# Shaping a nanobody against RNA polymerase subunit sigma-54

The starting design is a 124-residue nanobody that meets its target through the CDR2 and CDR3 loops. The target is RNA polymerase subunit sigma-54, or possibly one domain of it, from unclassified Betaproteobacteria.

Target sequence: MHNPVEIVLRGISDSGALKPYIAEEADKLCRQCDRIQTCHVVAEVLHRPKRQGAQFAVRLNITLPGTEVVVNREHGEDVYIALHDAFEAASLQLKDHMRRQSEVERRSRNGTPSPGR

Starting nanobody: QVKLEESGGGSVQTGGSLRLTCAASGRTSSIAVMGWFRQAPGKEREFVSGIHWIVGFPGYADSVKGRFTISRDNAKNTVDLQMNSLKPEDTAIYYCAAILIGLDWDEPENVDYWGQGTQVTVSS

This is the structural model for those sequences.
Amino acid sequence: MHNPVEIVLRGISDSGALKPYIAEEADKLCRQCDRIQTCHVVAEVLHRPKRQGAQFAVRLNITLPGTEVVVNREHGEDVYIALHDAFEAASLQLKDHMRRQSEVERRSRNGTPSPGR
Amino acid sequence: QVKLEESGGGSVQTGGSLRLTCAASGRTSSIAVMGWFRQAPGKEREFVSGIHWIVGFPGYADSVKGRFTISRDNAKNTVDLQMNSLKPEDTAIYYCAAILIGLDWDEPENVDYWGQGTQVTVSS
């Protein structure tokens, strides 16, 4: 693991498997993209009395050299689904970023002038 | 309504293994988590293990980590608890639990449906 994940739970206890789940998902991102510098995860209860249709919000802030990926997701009554959706979105954005970065680097390495004809 | 039926309980010696199965029937499409709680005589029901039905991630009480493994079969609507390296302190009635809301699933008050329970006895 290159960078430890920072996990903030607001209005949510670390029950069952919540922090381990977040840590596993963050580790998957780090294995996908070795340029990740930090991964910050905030999971919070937006509207809660007990079982009256709780709403959960998840924010991911993932930093890379020169850029940042920010993902927000919400789900009624299931914070694990909000987390799953947020990490899936982050994974897709990171894949697109890495593809674009590789293409930029390839063009930079191939920028040596060819002999004219 | 959801009905839960446990099987697989019994008696073993310390170090032995048992496998519990819970089958869910009825309106199972709303289940977020399935899992297991246990209750020893004179004690409160305590969380053992659960698995989130959609994301498939398991959770374990500290006292059983590394010894118990939970798994699910979405096609059969079952969860299994493989219990290895059993100790006398694992002796309890084990209850299957179904939870409709995927938060705080290690608390008995959040369980929506309970099975009848199956006895597990571990002798010295």
């Amino acid at each position: 693991m290159h960078n430890p994940v920072e996990i903030v739970l607001r209005g949510i206890s670390d029950s069952g498997a919540l922090k381990p789940y977040i840590a596993e998902e963050a580790d998957k991102l780090c294995r996908q993209c070795d340029r990740i510098q930090t991964c910050h995860v905030v999971a919070e209860v937006l509207h809660r009395p007990k079982r009256q249709g709780a709403q959960f919000a998840v924010r991911l802030n993932i930093t890379l050299p020169g850029t940042e990926v920010v993902v927000n997701r919400e789900h009624g009554e299931d914070v694990y689904i909000a987390l799953h959706d947020a990490f899936e979105a982050a994974s897709l954005q990171l894949k697109d970023h890495m593809r674009r970065q590789s293409e930029v680097e390839r063009r930079s390495r191939n920028g040596t002038p060819s002999p004219g004809r | 309504q959801v009905k839960l039926e446990e099987s697989g309980g019994g008696s073993v010696q310390t170090g032995g293994s048992l496998r519990l199965t819970c089958a869910a029937s009825g309106r199972t499409s709303s289940i977020a988590v399935m899992g297991w709680f246990r209750q020893a005589p004179g004690k409160e029901r305590e969380f053992v293990s659960g698995i989130h039905w959609i994301v498939g991630f398991p959770g374990y009480a500290d006292s059983v980590k590394g010894r118990f493994t939970i798994s699910r079969d979405n096609a059969k609507n079952t969860v299994d608890l493989q219990m290895n390296s059993l100790k006398p302190e694992d002796t309890a009635i084990y209850y299957c639990a179904a939870i409709l809301i995927g938060l705080d699933w290690d608390e008995p008050e959040n369980v929506d449906y309970w099975g009848q329970g199956t006895q597990v006895t571990v002798s010295s």

Numbering is sequential along each chain, with no antibody scheme. In CDR2, H52 hydrogen-bonds to target D78, while I54, V55 and F57 lie against two target helices. In CDR3, L103 meets target F56, W105 rests on target A17 and Y80, and D104 and D106 contact the target's S13–G16 loop.

Every structure here, and every verdict on whether an edit helps binding, is computed rather than measured.

## The CDR2 edge and the CDR3 loop

The first candidate is I54→S/I101→A. I54 lies against target I81, and I101 just grazes target E77. Under this variant, binding is predicted to be essentially unaffected, and the starting design stays. S54 still meets I81, A101 has no lasting contact, and the binder's L103 picks up target I12. Neither isoleucine seems essential.

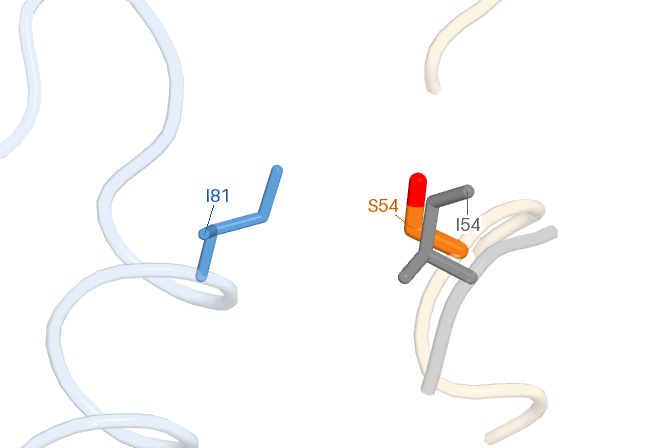
I54→S beside target I81, with the old side chain gray, the new one orange and target residues blue. Only one of the repeated predictions is pictured each time, with dashes for its possible hydrogen bonds; some don't hold up in repeat predictions, and the text doesn't count them.

Next comes G102→R, at a glycine that skims target E77, D78, V79 and Y80. Per the model, it probably impairs recognition severely. No reliable pose emerges. Arginine might seem a good match for those acidic neighbors, but there is likely too little room.

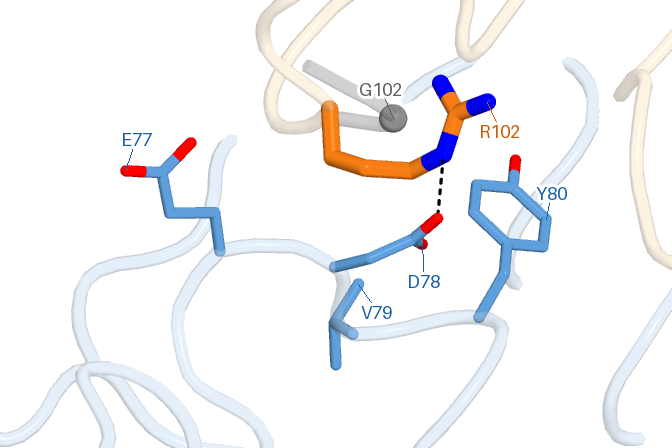
G102→R with target E77, D78, V79 and Y80.

D104→N alters an aspartate that hydrogen-bonds to target S13 and S15. In a word, the prediction is better, and this becomes the best design so far. N104 only brushes target S13, D14 and S15, so the contacts don't explain the gain. Shedding a negative charge near D14 may help.

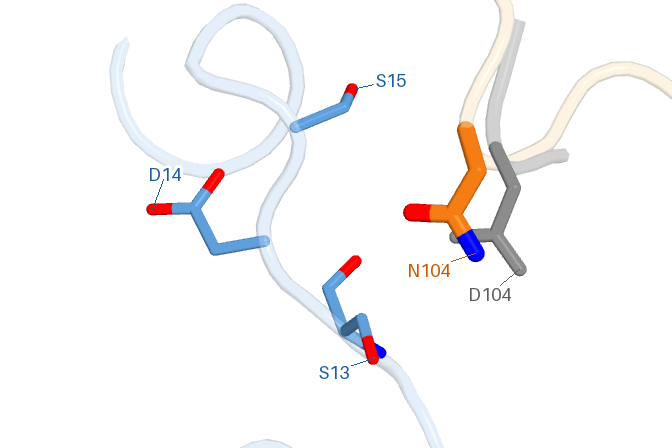
D104→N with target S13, D14 and S15.

## The helix face and the neighboring loops

F57→H replaces a ring lying across target P20, Y21 and E24. Adding it should make predicted binding weaker, and the model cannot place this binder dependably. That helical surface probably prefers phenylalanine's broad nonpolar face to a smaller, polar ring.

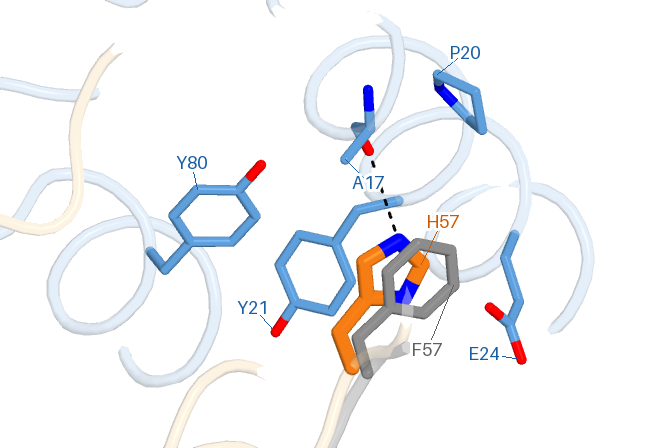
F57→H with target A17, P20, Y21, E24 and Y80.

G102→L revisits the glycine bordering target E77 through Y80. Under this variant, predicted binding is strongly disfavored, with no convincing pose. A charged and a nonpolar side chain have now fared alike, suggesting that size is the problem.

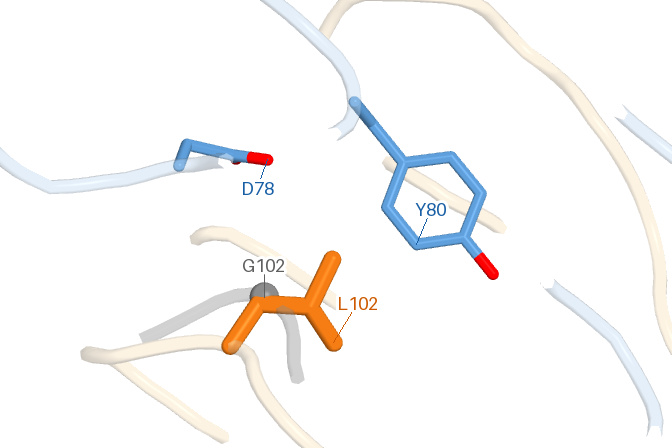
G102→L with target D78 and Y80.

F57→V/D106→E changes both the ring on target P20, Y21 and E24 and the aspartate against target S15. Per the model, the pair probably does major damage to recognition. The complex is too uncertain to read. Valine would cover much less of the helix, though this candidate alone cannot separate the edits.

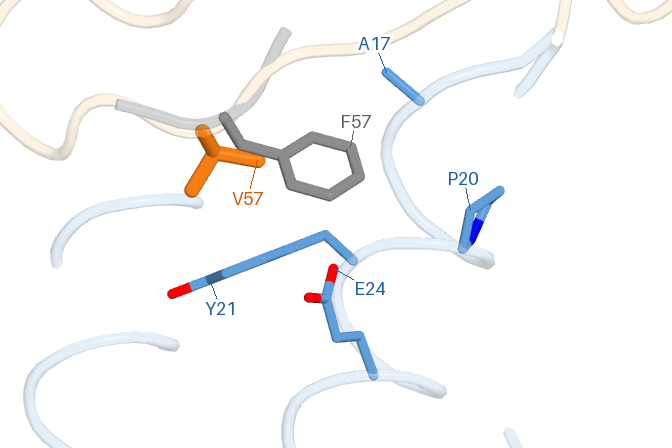
F57→V with target A17, P20, Y21 and E24.

D106→E by itself lengthens the side chain touching target S15. The one-word forecast is neutral, so the edit is not kept. E106 retains both charge and contact. That points to F57→V as the main cause of the previous loss.

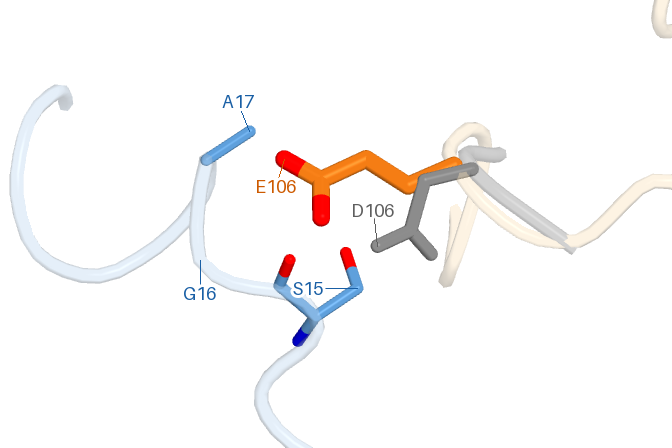
D106→E with target S15, G16 and A17.

## Around target Y80 and I81

I54→L/W105→Y swaps the isoleucine on target I81 and the tryptophan that covers target A17 and Y80, hydrogen-bonding to the latter. Adding these edits is expected to weaken binding. L54 and Y105 keep the same packing partners, but the hydrogen bond disappears. Since position 54 tolerated serine, the smaller ring at 105 is the likelier cause, though it isn't tested alone.

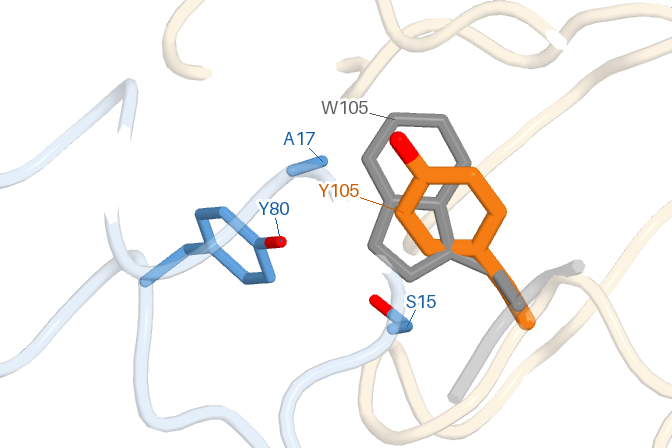
W105→Y with target S15, A17 and Y80.

In H52→D/N104→Q, the original histidine bonds to target D78 and leans on Y80, while the asparagine lightly touches target S13 through S15. Under this variant, the modelled interaction is heavily disfavored and has no trustworthy pose. Aspartate would set like charges together at D78, although the longer glutamine may also contribute.

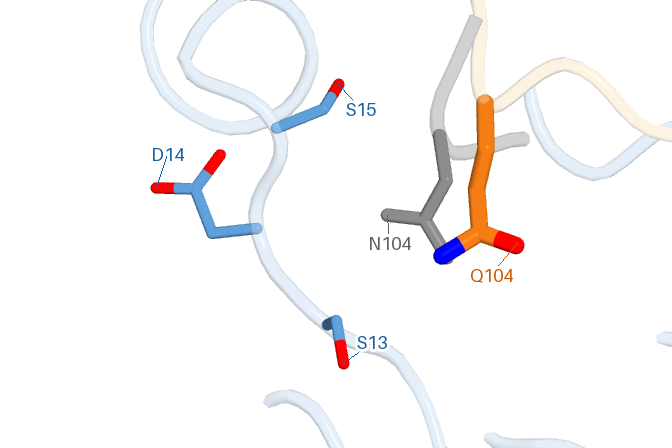
N104→Q, with the variant laid onto the earlier design's pose, beside target S13, D14 and S15.

H52→F/I101→S changes that same histidine on target D78 and Y80, plus an isoleucine grazing target Q52 and E77. Per the model, recognition probably suffers badly, and no clear binding mode appears. Phenylalanine keeps a ring but cannot donate a hydrogen bond to D78. That is a plausible cause, though I101→S cannot be excluded.

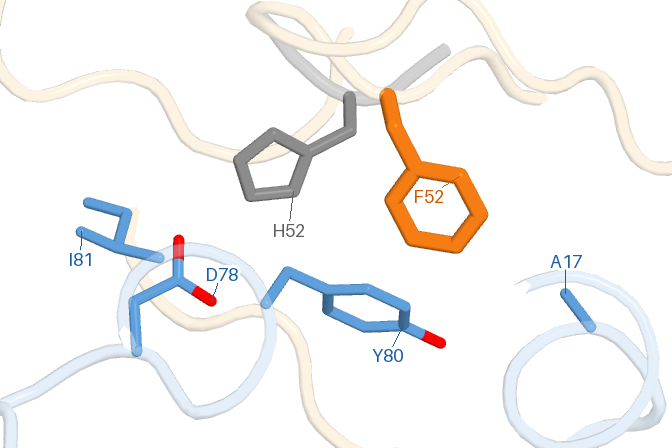
H52→F with target A17, D78, Y80 and I81.

I54→R/G102→S edits the residue on target I81 and the glycine skimming target E77 through Y80. Summed up in a word, the computed result is better, and both edits join N104 in the best design so far. R54 still lies against I81, and S102 hydrogen-bonds to D78 and packs against Y80, while the binder's D106 loses target S15. Serine seems small enough to fit where arginine and leucine did not, but the credit belongs to the pair.

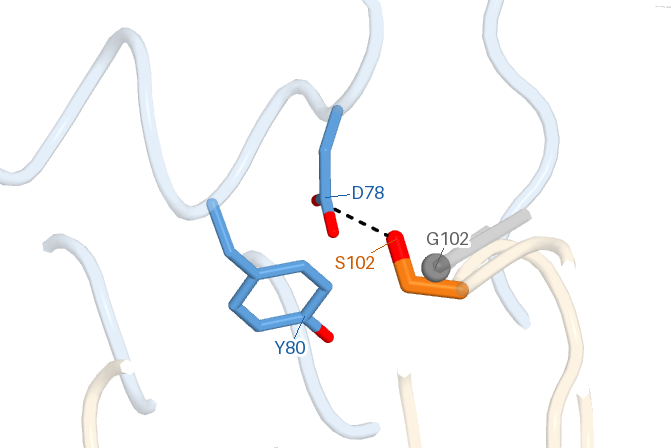
G102→S with target D78 and Y80.

S102→G/W105→A removes the serine's contacts with target D78 and Y80, along with the ring covering target A17 and Y80. Adding this pair should make predicted binding far weaker. The model finds no dependable placement. Stripping two partners from Y80 probably hollows out the center of the interface.

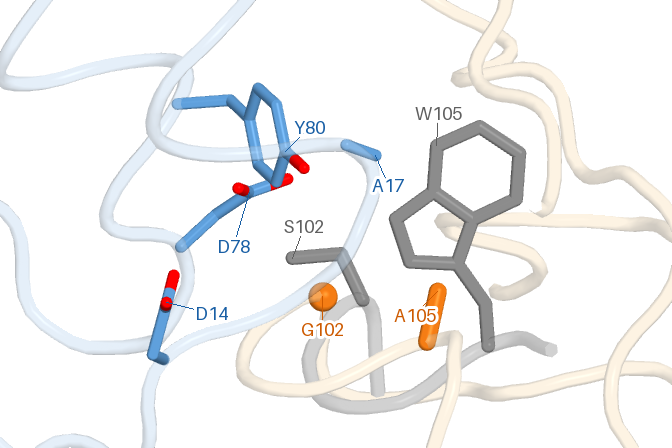
S102→G and W105→A with target D14, A17, D78 and Y80.

## The hydrophobic flanks

R54→I/V55→T restores isoleucine beside target I81 and alters a valine nestled among target Y21, Y80 and H84. Under this variant, binding is predicted to be strongly disfavored, and the pose is unresolved. Threonine matches valine's shape but brings a hydroxyl among those rings, which may be costly. Losing the arginine could matter too.

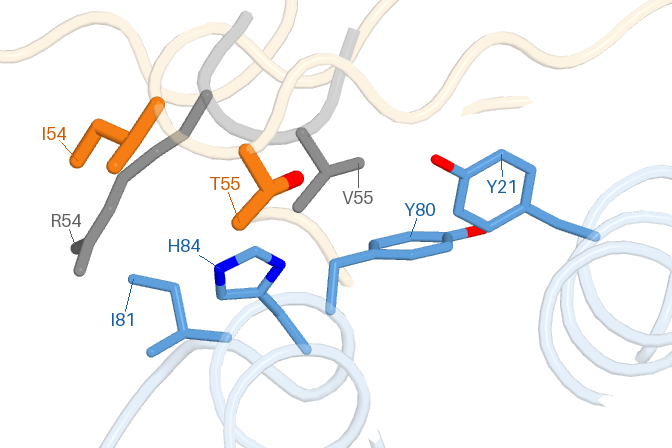
V55→T and R54→I with target Y21, Y80, I81 and H84.

R54→I/L103→Q pairs the same reversion at target I81 with a change to the leucine on target I12 and F56. Per the model, it probably impairs recognition. I54 still meets I81, and the binder's D106 regains target S15. Q103 keeps F56 and bonds to the backbone of target G11, but loses I12. The polar contact may be a poor trade for nonpolar packing, though the reversion clouds that reading.

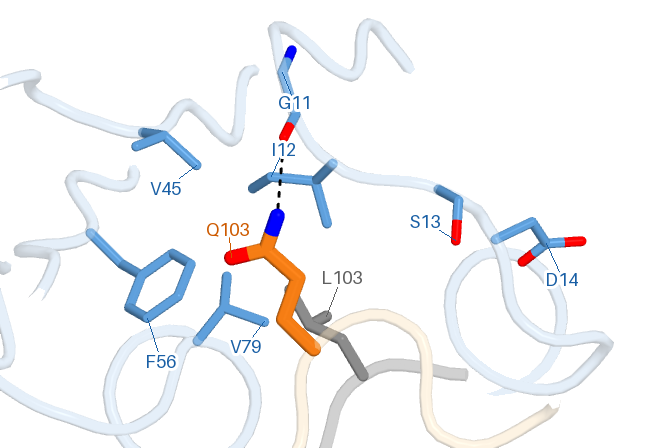
L103→Q with target G11, I12, S13, D14, V45, F56 and V79.

## Target D78 and the helix face

F57→H/S102→G changes the ring on target P20, Y21 and E24 and the serine on target D78 and Y80. The short version of the prediction is much worse. H57 packs against target A17, P20 and Y21 and hydrogen-bonds to E24 and the A17 backbone, while G102 only skims target E77, V79 and Y80. Histidine was already unfavorable alone, so its new bonds apparently cannot replace phenylalanine's packing. Losing the serine may deepen the drop.

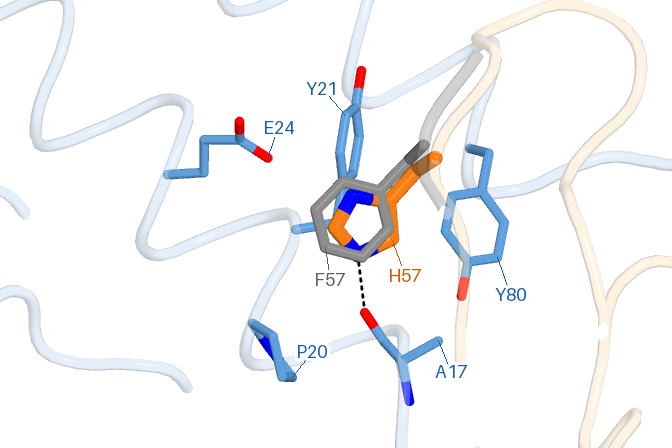
F57→H with target A17, P20, Y21, E24 and Y80.

A32→I/I101→S edits a CDR1 alanine that brushes target D78 and an isoleucine that brushes target Q52. Adding the pair is predicted to make binding tighter, and both edits are kept. I32 now packs against D78, while S101 has no persistent contact. The binder's S102 trades its D78 hydrogen bond for packing there and a bond to the target's V79 backbone, and the backbone of its N104 bonds to target D14. CDR3 may be settling more snugly, but neither edit can be credited alone.

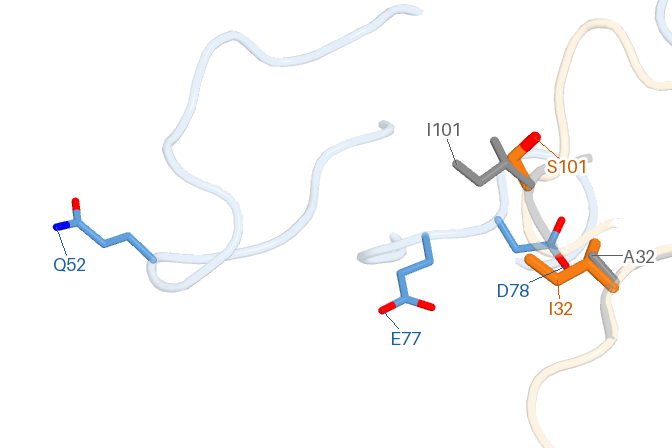
A32→I and I101→S with target Q52, E77 and D78.

## What this target wants

The best design overall carries A32→I/I54→R/I101→S/G102→S/D104→N. Its predicted binding is far better than the start's, though the modelled interface is only moderately certain.

Final nanobody: QVKLEESGGGSVQTGGSLRLTCAASGRTSSIIVMGWFRQAPGKEREFVSGIHWRVGFPGYADSVKGRFTISRDNAKNTVDLQMNSLKPEDTAIYYCAAILSSLNWDEPENVDYWGQGTQVTVSS

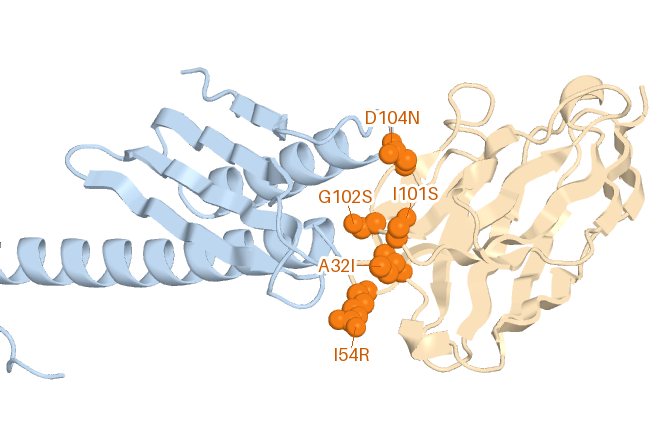
The whole final complex, with the target pale blue, the binder pale orange and side chains that differ from the start as orange spheres.

The predictions favor a binder built around target Y80, with a histidine at 52 that also bonds to target D78, a small serine at 102 and a tryptophan at 105. On the flanks they favor nonpolar packing: F57 across the target's A17–E24 helix, V55 among target Y21, Y80 and H84, and L103 on target I12 and F56. Neutral asparagine is preferred to aspartate at 104, and isoleucine at 32 appears to suit the surface at D78. Positions 54, 101 and 106 look more permissive.

They argue most clearly against bulk at 102 and a smaller or more polar residue at 57. Judging from paired edits, it also seems best to avoid shrinking W105, replacing H52, or making 55 or 103 polar. An extra hydrogen bond is not, by itself, a sign of better predicted binding.